User: The target is the type II toxin-antitoxin system HicA family toxin from Pelistega suis.

Target sequence: MSTIEKLYERLRKIPPPKDFKFEQLITLLTHFGCSLHEQRGGSSHKYFIFNSSRYGIVRLDMAKPHPSSNLKPYQIKAALLFINKYGII

Starting nanobody, numbered sequentially along the chain: EVQLVESGGGLVQAGGSLRLFCAASGFTFRIYGMAWLRQAPGKRREWVALINTFGRTEYADSVKDRFTISRDNAKNTVSLQMNSLKPEDTAIYFCARPFGRDATLWGQGTQVTVSS

Here is the predicted structure of the unmutated complex.
């Protein structure tokens, strides 16, 4: 099983993982064609861009978690909804 | 071990119907999208139908309105109902689990032959 498969399976676990890191989400989403961008000024606020053939340019806004990089439950839910709605994976 | 095993192929008259099945094992089926592809003699393998984890479907234009992909997460199966079959539908049909470029899984295929 590839590293990307392992990340995806962890993201989809029930119950959701408590230790899924923001950097792991970057790795997963960029593998499938998303790009990561920052708001002006280098803030913790990031967004992922995906160019959906069906919906055009779509985005997922997300703040990097602090002090740990572990994603919060609502962030995992938001990422999964984004993946599903736009068929990213 | 991970496996995709197709079944249900055979010989059918033009205008007839056939239902293909794919049994999946060795991975968490419910979290992956599934697809059917086909390869006619002398042609490239082409995608036919896709179903995502929530049941949303997409079809190649050549089969739209005639073929229906569905999945059963309780049985770990995906199926392809093929109606109004044409000789041009003659091909080996493959079940696939797409996952980027390098982790796509394939079955061995099942032959469908449509006679006029």
């Amino acid at each position: 099983m590839s590293t990307i498969e392992k990340l995806y399976e962890r993201l989809r676990k029930i119950p959701p993982p408590k230790d899924f890191k923001f950097e792991q989400l970057i790795t997963l989403l960029t593998h499938f064609g998303c790009s990561l961008h920052e708001q002006r000024g280098g803030s913790s606020h990031k967004y992922f861009i995906f160019n959906s053939s069906r919906y055009g340019i779509v985005r997922l806004d997300m703040a990097k978690p602090h002090p740990s990089s572990n994603l919060k439950p609502y962030q995992i839910k938001a990422a999964l909804l984004f993946i599903n709605k736009y068929g990213i994976i | 071990e991970v496996q995709l095993v197709e079944s249900g192929g055979g010989l059918v008259q033009a205008g007839g119907s056939l239902r293909l099945f794919c049994a999946a094992s060795g991975f968490t089926f419910r979290i992956y999208g599934m697809a059917w592809l086909r390869q006619a003699p002398g042609k490239r393998r082409e995608w036919v139908a896709l179903i995502n984890t929530f049941g949303r479907t997409e079809y190649a234009d050549s089969v739209k309105d005639r073929f229906t992909i569905s999945r059963d997460n309780a049985k770990n199966t995906v199926s392809l109902q093929m109606n109004s079959l044409k000789p041009e539908d003659t091909a080996i049909y493959f079940c696939a689990r797409p996952f980027g470029r390098d982790a796509t899984l394939w079955g061995q295929g099942t032959q469908v032959t449509v006679s006029s």

Reply: All structures here, and all verdicts on whether a mutation helps, hurts or preserves binding, are computed rather than measured.

User: Does the T28V mutant show enhanced affinity over the starting design?

Reply: No, predicted affinity is greatly diminished. T28, in the binder's CDR1, only grazes the target's E9, yet with valine no reliable binding pose emerges. Valine is similar in size but lacks the hydroxyl, which may matter beside a carboxylate, though so faint a contact hardly explains the size of the loss.

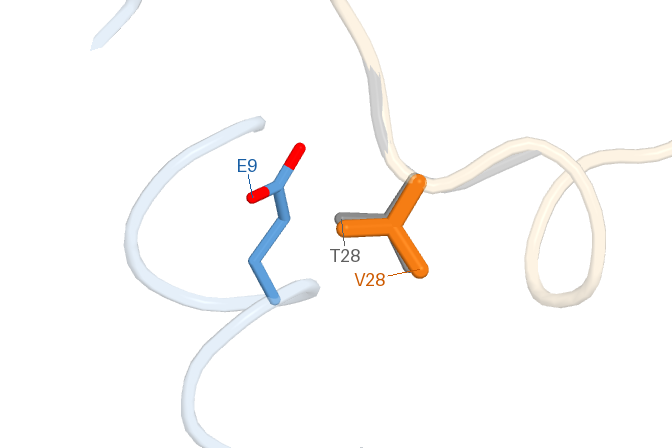
T28V overlaid on the earlier design's pose near target E9, with the old side chain gray, the new one orange and target residues blue. Dashes in these pictures mark polar contacts in a single prediction; the text goes by what most predictions agree on, which may be fewer bonds.

User: Does R97Y do anything to binding at all?

Reply: Yes, it is predicted to weaken it severely. R97 in CDR3 forms a salt bridge with E5, on a target helix. Tyrosine has no positive charge to offer that glutamate, which probably explains why the mutant finds no convincing pose.

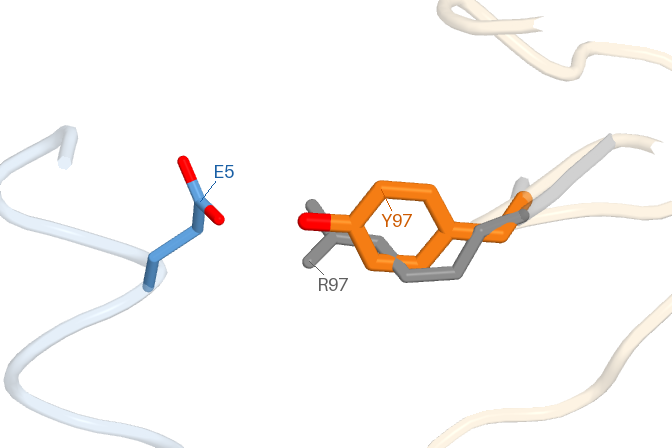
R97Y overlaid on the earlier design's pose, with target E5.

User: R56Y: keep or toss, binding-wise?

Reply: Either, as predicted binding is about the same. R56 in CDR2 rests against the target's R54, despite their like charges, and hydrogen bonds to its Y55. Tyrosine keeps the packing but loses both the repulsion and the bond, while the binder's Y32 gains a hydrogen bond to target E5. These effects may cancel. The starting design remains the current lead.

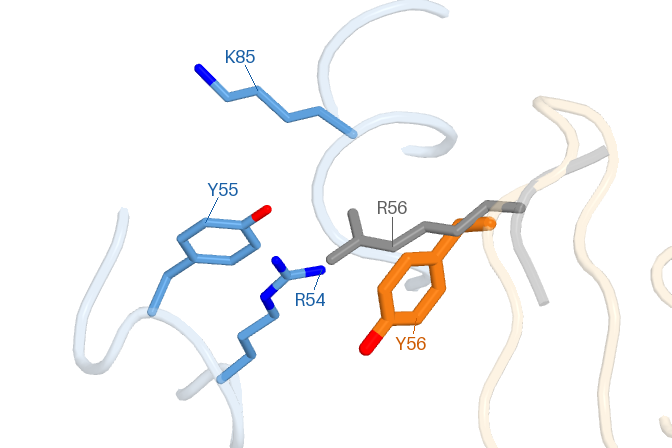
Close-up of R56Y with target R54, Y55 and K85.

User: Does T53S+R56E+R97N+F99H show enhanced affinity over the current lead?

Reply: No, computed affinity falls sharply, with no dependable pose. In the lead, CDR3's F99 nestles among the target's I4, E5, Y8, F32 and I89, a largely hydrophobic patch likely to suit the more polar histidine less well. R97N also removes the charge paired with target E5. Either could outweigh any benefit from a glutamate facing target R54, but the mutations cannot be judged separately.

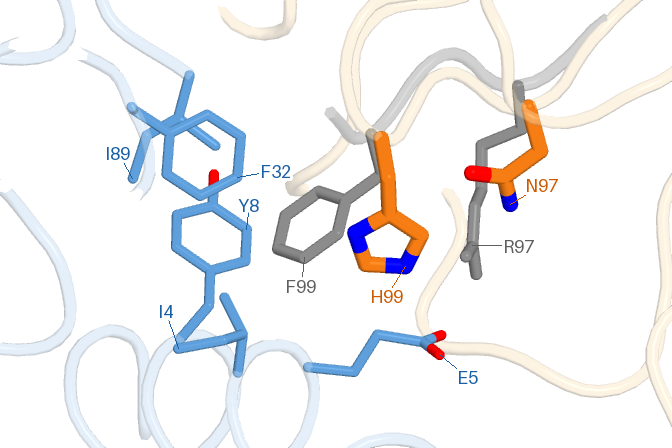
F99H and R97N overlaid on the earlier design's pose, with target I4, E5, Y8, F32 and I89.

User: Does T28V+I31R+F54V+R56I do anything to binding?

Reply: Yes, modelled binding is far weaker, and the pose is unresolved. The binder's I31, in CDR1, normally lies against target Y8, E9 and R12, so an arginine there could be repelled by R12. F54V shrinks the CDR2 side chain resting on target N84. Since T28V is very damaging alone, this says little about the other mutations.

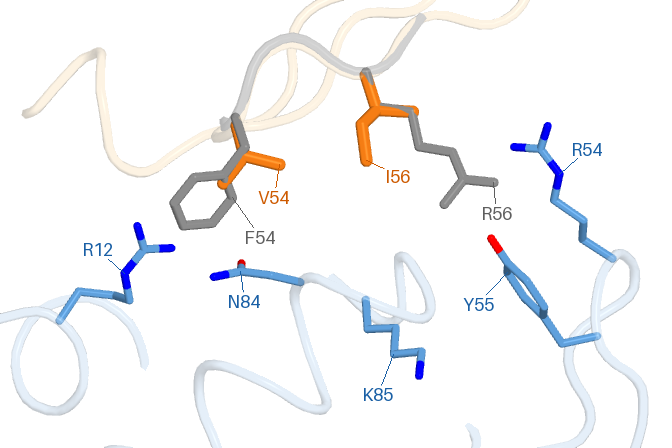
R56I and F54V overlaid on the earlier design's pose, with target R12, R54, Y55, N84 and K85.

User: N52S+R56S+R97Y+D102E: keep or toss?

Reply: Toss, because predicted binding is much worse and no clear pose forms. In the lead, the binder's N52 and D102 only brush target N84 and H31, respectively, while R56 reaches target R54 and Y55. R97Y, which gives up the salt bridge to target E5, could account for the drop by itself.

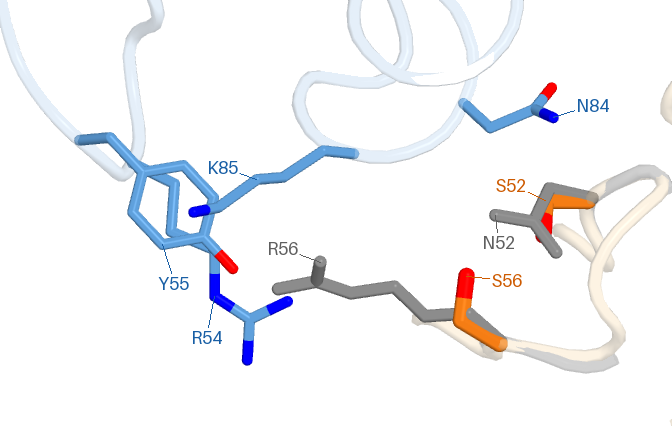
R56S and N52S overlaid on the earlier design's pose, with target R54, Y55, N84 and K85.

User: Does the N52R mutant have enhanced affinity over the current lead?

Reply: Yes, predicted affinity is enhanced. This CDR2 position trades a light touch on target N84 for one on target G87, presumably through arginine's longer reach. Meanwhile the binder's E58 loses its salt bridge with target R54, so the contacts do not account for the gain. N52R becomes the current lead.

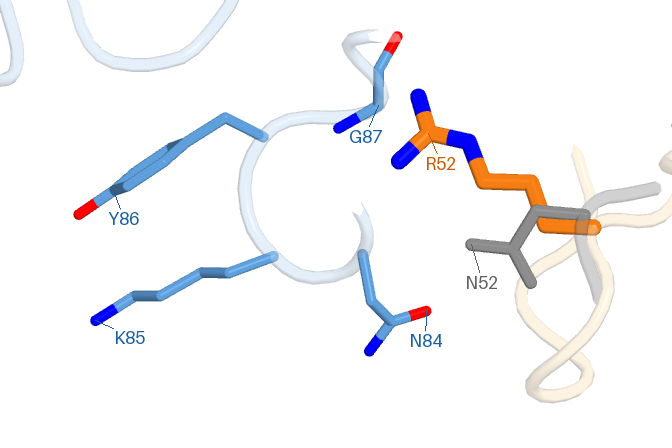
Close-up of N52R with target N84, K85, Y86 and G87.

User: Does T53Y+G55D+G100S+D102Q do anything to binding?

Reply: Yes, it is expected to strengthen it. In CDR2, T53 only skims target Y8, R12 and N84, whereas tyrosine packs against R12 and N84, plausibly because a broad ring suits their flat side-chain ends. Position 55 makes no lasting contact before or after.

In CDR3, G100 just reaches target F32, while serine settles against both H31 and F32. Q102 gives up the hydrogen bonds that D102 makes to target S2 and H31 in the lead, and the binder's A103 gains contact with target E5. The credit belongs to the set, and all four mutations join N52R in the current lead.

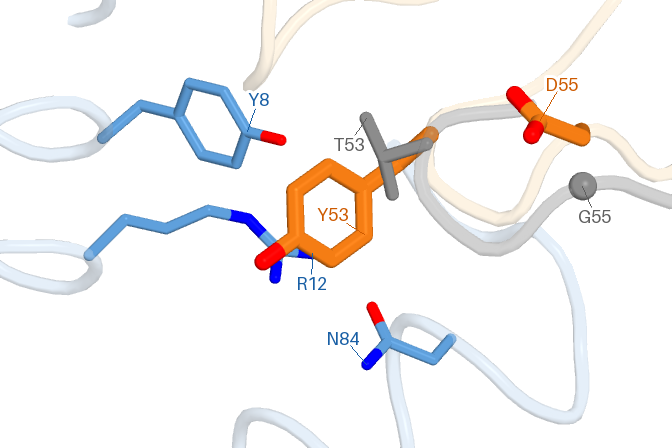
Close-up of T53Y and G55D with target Y8, R12 and N84.

User: Y32F+Y53G+R56K+F99L: keep or toss for binding?

Reply: Toss, as computed binding worsens greatly and no trustworthy pose remains. The binder's Y32, in CDR1, packs on target Y8 and E9 and hydrogen bonds to E9, which phenylalanine's side chain cannot do. Y53G strips the ring from target R12 and N84, and F99L puts a smaller, nonaromatic group in the hydrophobic patch. R56K keeps the charge but might disturb the lead's hydrogen bond to the target's K85 backbone. Any of these could contribute.

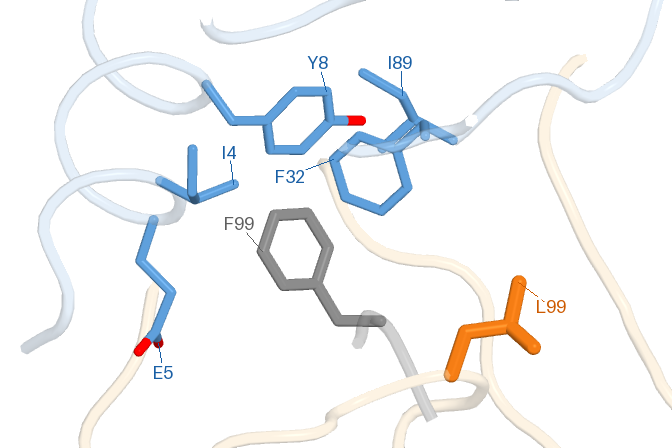
F99L overlaid on the earlier design's pose, with target I4, E5, Y8, F32 and I89.

User: Does R30L show enhanced affinity over the current lead?

Reply: No, it is diminished in the prediction. R30 in CDR1 makes glancing contact with I14 in a target loop, and leucine makes no consistent contact at all. It may be too short to reach, though such a small change in contacts is a thin explanation.

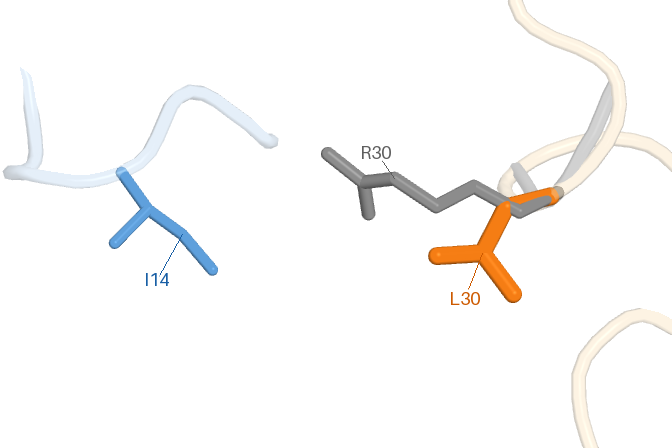
Close-up of R30L with target I14.

User: Does the reversion Y53T do anything to binding?

Reply: Yes, it weakens predicted binding. The tyrosine's packing against target R12 and N84 dwindles to a faint touch on N84. This isolates one of the four mutations adopted together and suggests that the ring contributes to their gain. Y53 stays.

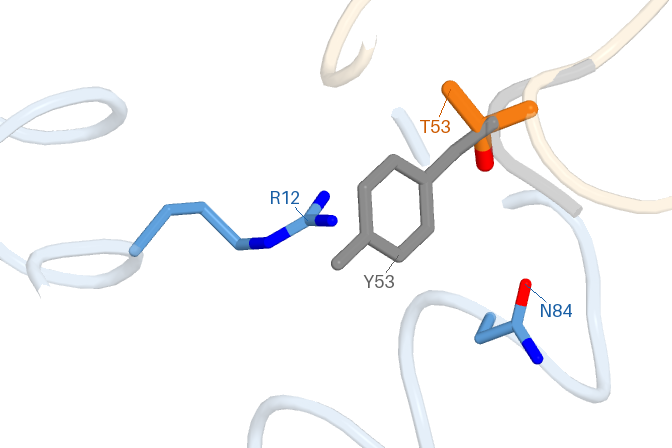
Close-up of Y53T with target R12 and N84.

User: R30V+Y32T+F54W+R97S: keep or toss?

Reply: Toss, since modelled binding drops steeply and the mutant has no settled pose. R97S removes the charge facing target E5, Y32T removes the ring lying on target Y8 and E9, and R30V shortens the side chain near target I14. With so much lost at once, the effect of a larger ring at binder position 54, beside target N84, stays unknown.

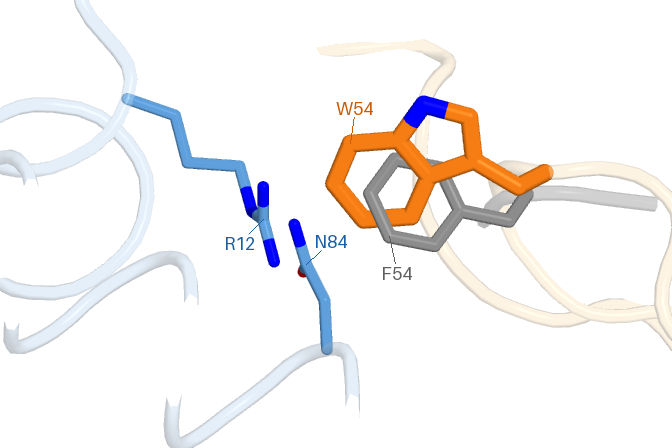
F54W overlaid on the earlier design's pose, with target R12 and N84.

User: Does T28V show enhanced affinity when made on the current lead?

Reply: No, predicted affinity is again greatly diminished, without a credible pose. The binder's T28 still makes only marginal contact with target E9. The same result in two backgrounds suggests that its hydroxyl matters, perhaps for approaching E9 or for shaping CDR1.

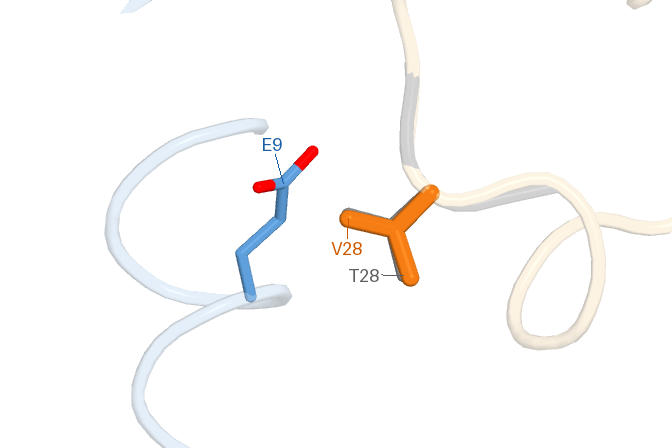
T28V overlaid on the earlier design's pose, with target E9.

User: Does R52S do anything to binding?

Reply: Yes, it is computed to weaken it markedly. In the current lead, R52 hydrogen bonds to the backbone of target G87, while serine has no stable contact with the target. Arginine also outperforms asparagine here, so length or positive charge probably helps.

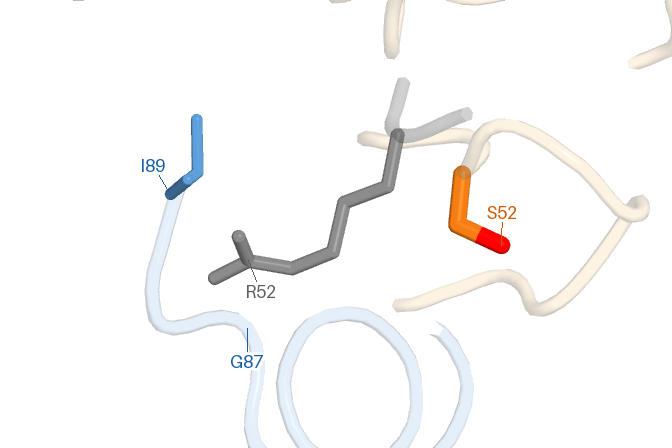
Close-up of R52S with target G87 and I89.

User: F54M: keep or toss, binding-wise?

Reply: Either, with predicted binding essentially unaffected. Methionine lies against target N84 just as phenylalanine does, which suggests that a sizeable nonpolar side chain suffices without an aromatic ring. The current lead retains F54.

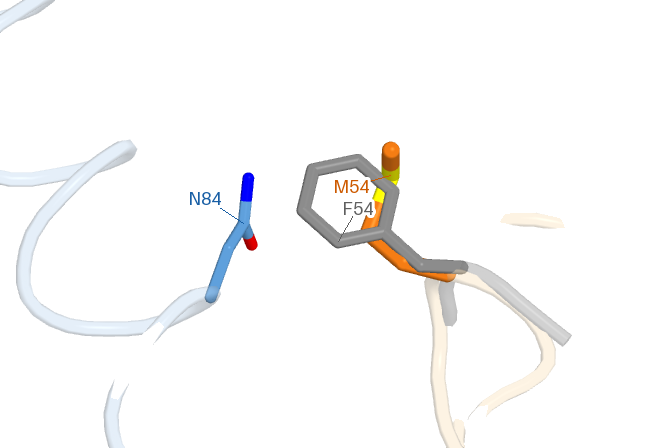
Close-up of F54M with target N84.

User: Does the I31V mutant show enhanced affinity over the current lead?

Reply: Yes, modelled affinity is enhanced. Valine preserves the backbone hydrogen bond to target Y8 and the packing on Y8 and R12, but no longer presses on E9. The binder's T28 now packs against and hydrogen bonds to E9, and its S100 gains a hydrogen bond to target H31. The smaller side chain may let CDR1 sit more snugly on the helix.

The binder's R52 and R56 lose their hydrogen bonds to the backbones of target G87 and K85, so the G87 bond is probably not the whole reason R52 helps. I31V is carried forward.

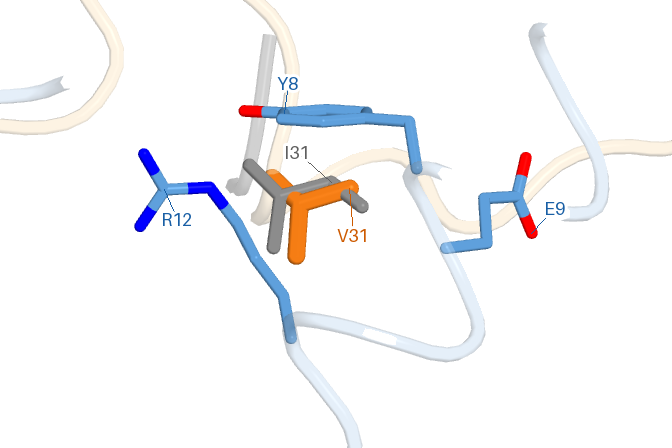
Close-up of I31V with target Y8, E9 and R12.

User: Which design is best overall?

Reply: The one carrying I31V+N52R+T53Y+G55D+G100S+D102Q. It is predicted to bind far better than the start, with moderate confidence in its modelled interface.

Its sequence: EVQLVESGGGLVQAGGSLRLFCAASGFTFRVYGMAWLRQAPGKRREWVALIRYFDRTEYADSVKDRFTISRDNAKNTVSLQMNSLKPEDTAIYFCARPFSRQATLWGQGTQVTVSS

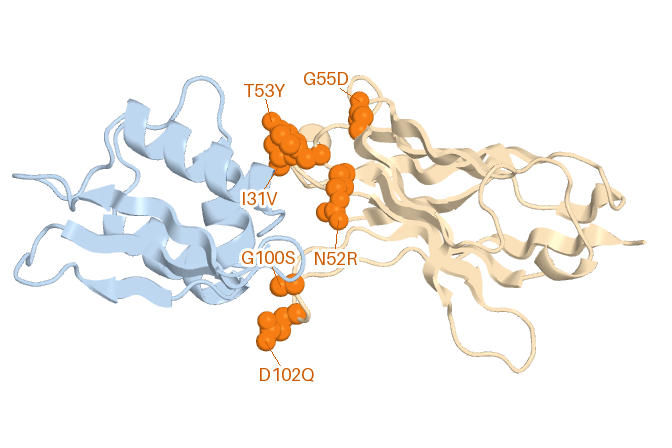
The final complex, with the target pale blue, the binder pale orange and side chains that differ from the start as orange spheres.

User: What does this target want from a binder?

Reply: The predictions favor a binder that grips the helix bearing target E5, Y8, E9 and R12. From CDR3, they favor a positive R97 paired with target E5, and F99 in the hydrophobic patch around target I4, Y8, F32 and I89, with S100 beside target H31. From CDR1, they favor the hydroxyls of T28 and Y32 at target E9, a compact V31 against target Y8 and R12, and arginine over leucine at 30. The support for Y32, F99 and S100 rests on contacts and combined mutations only.

In CDR2, they favor a long, positive R52 and an aromatic Y53 against target R12. Binder position 54 accepts phenylalanine or methionine, and 56 accepts arginine or tyrosine in the starting background. The changes to avoid, by these predictions, are replacing the hydroxyl at 28 with a methyl, removing the charge at 97, and shrinking 52 or 53.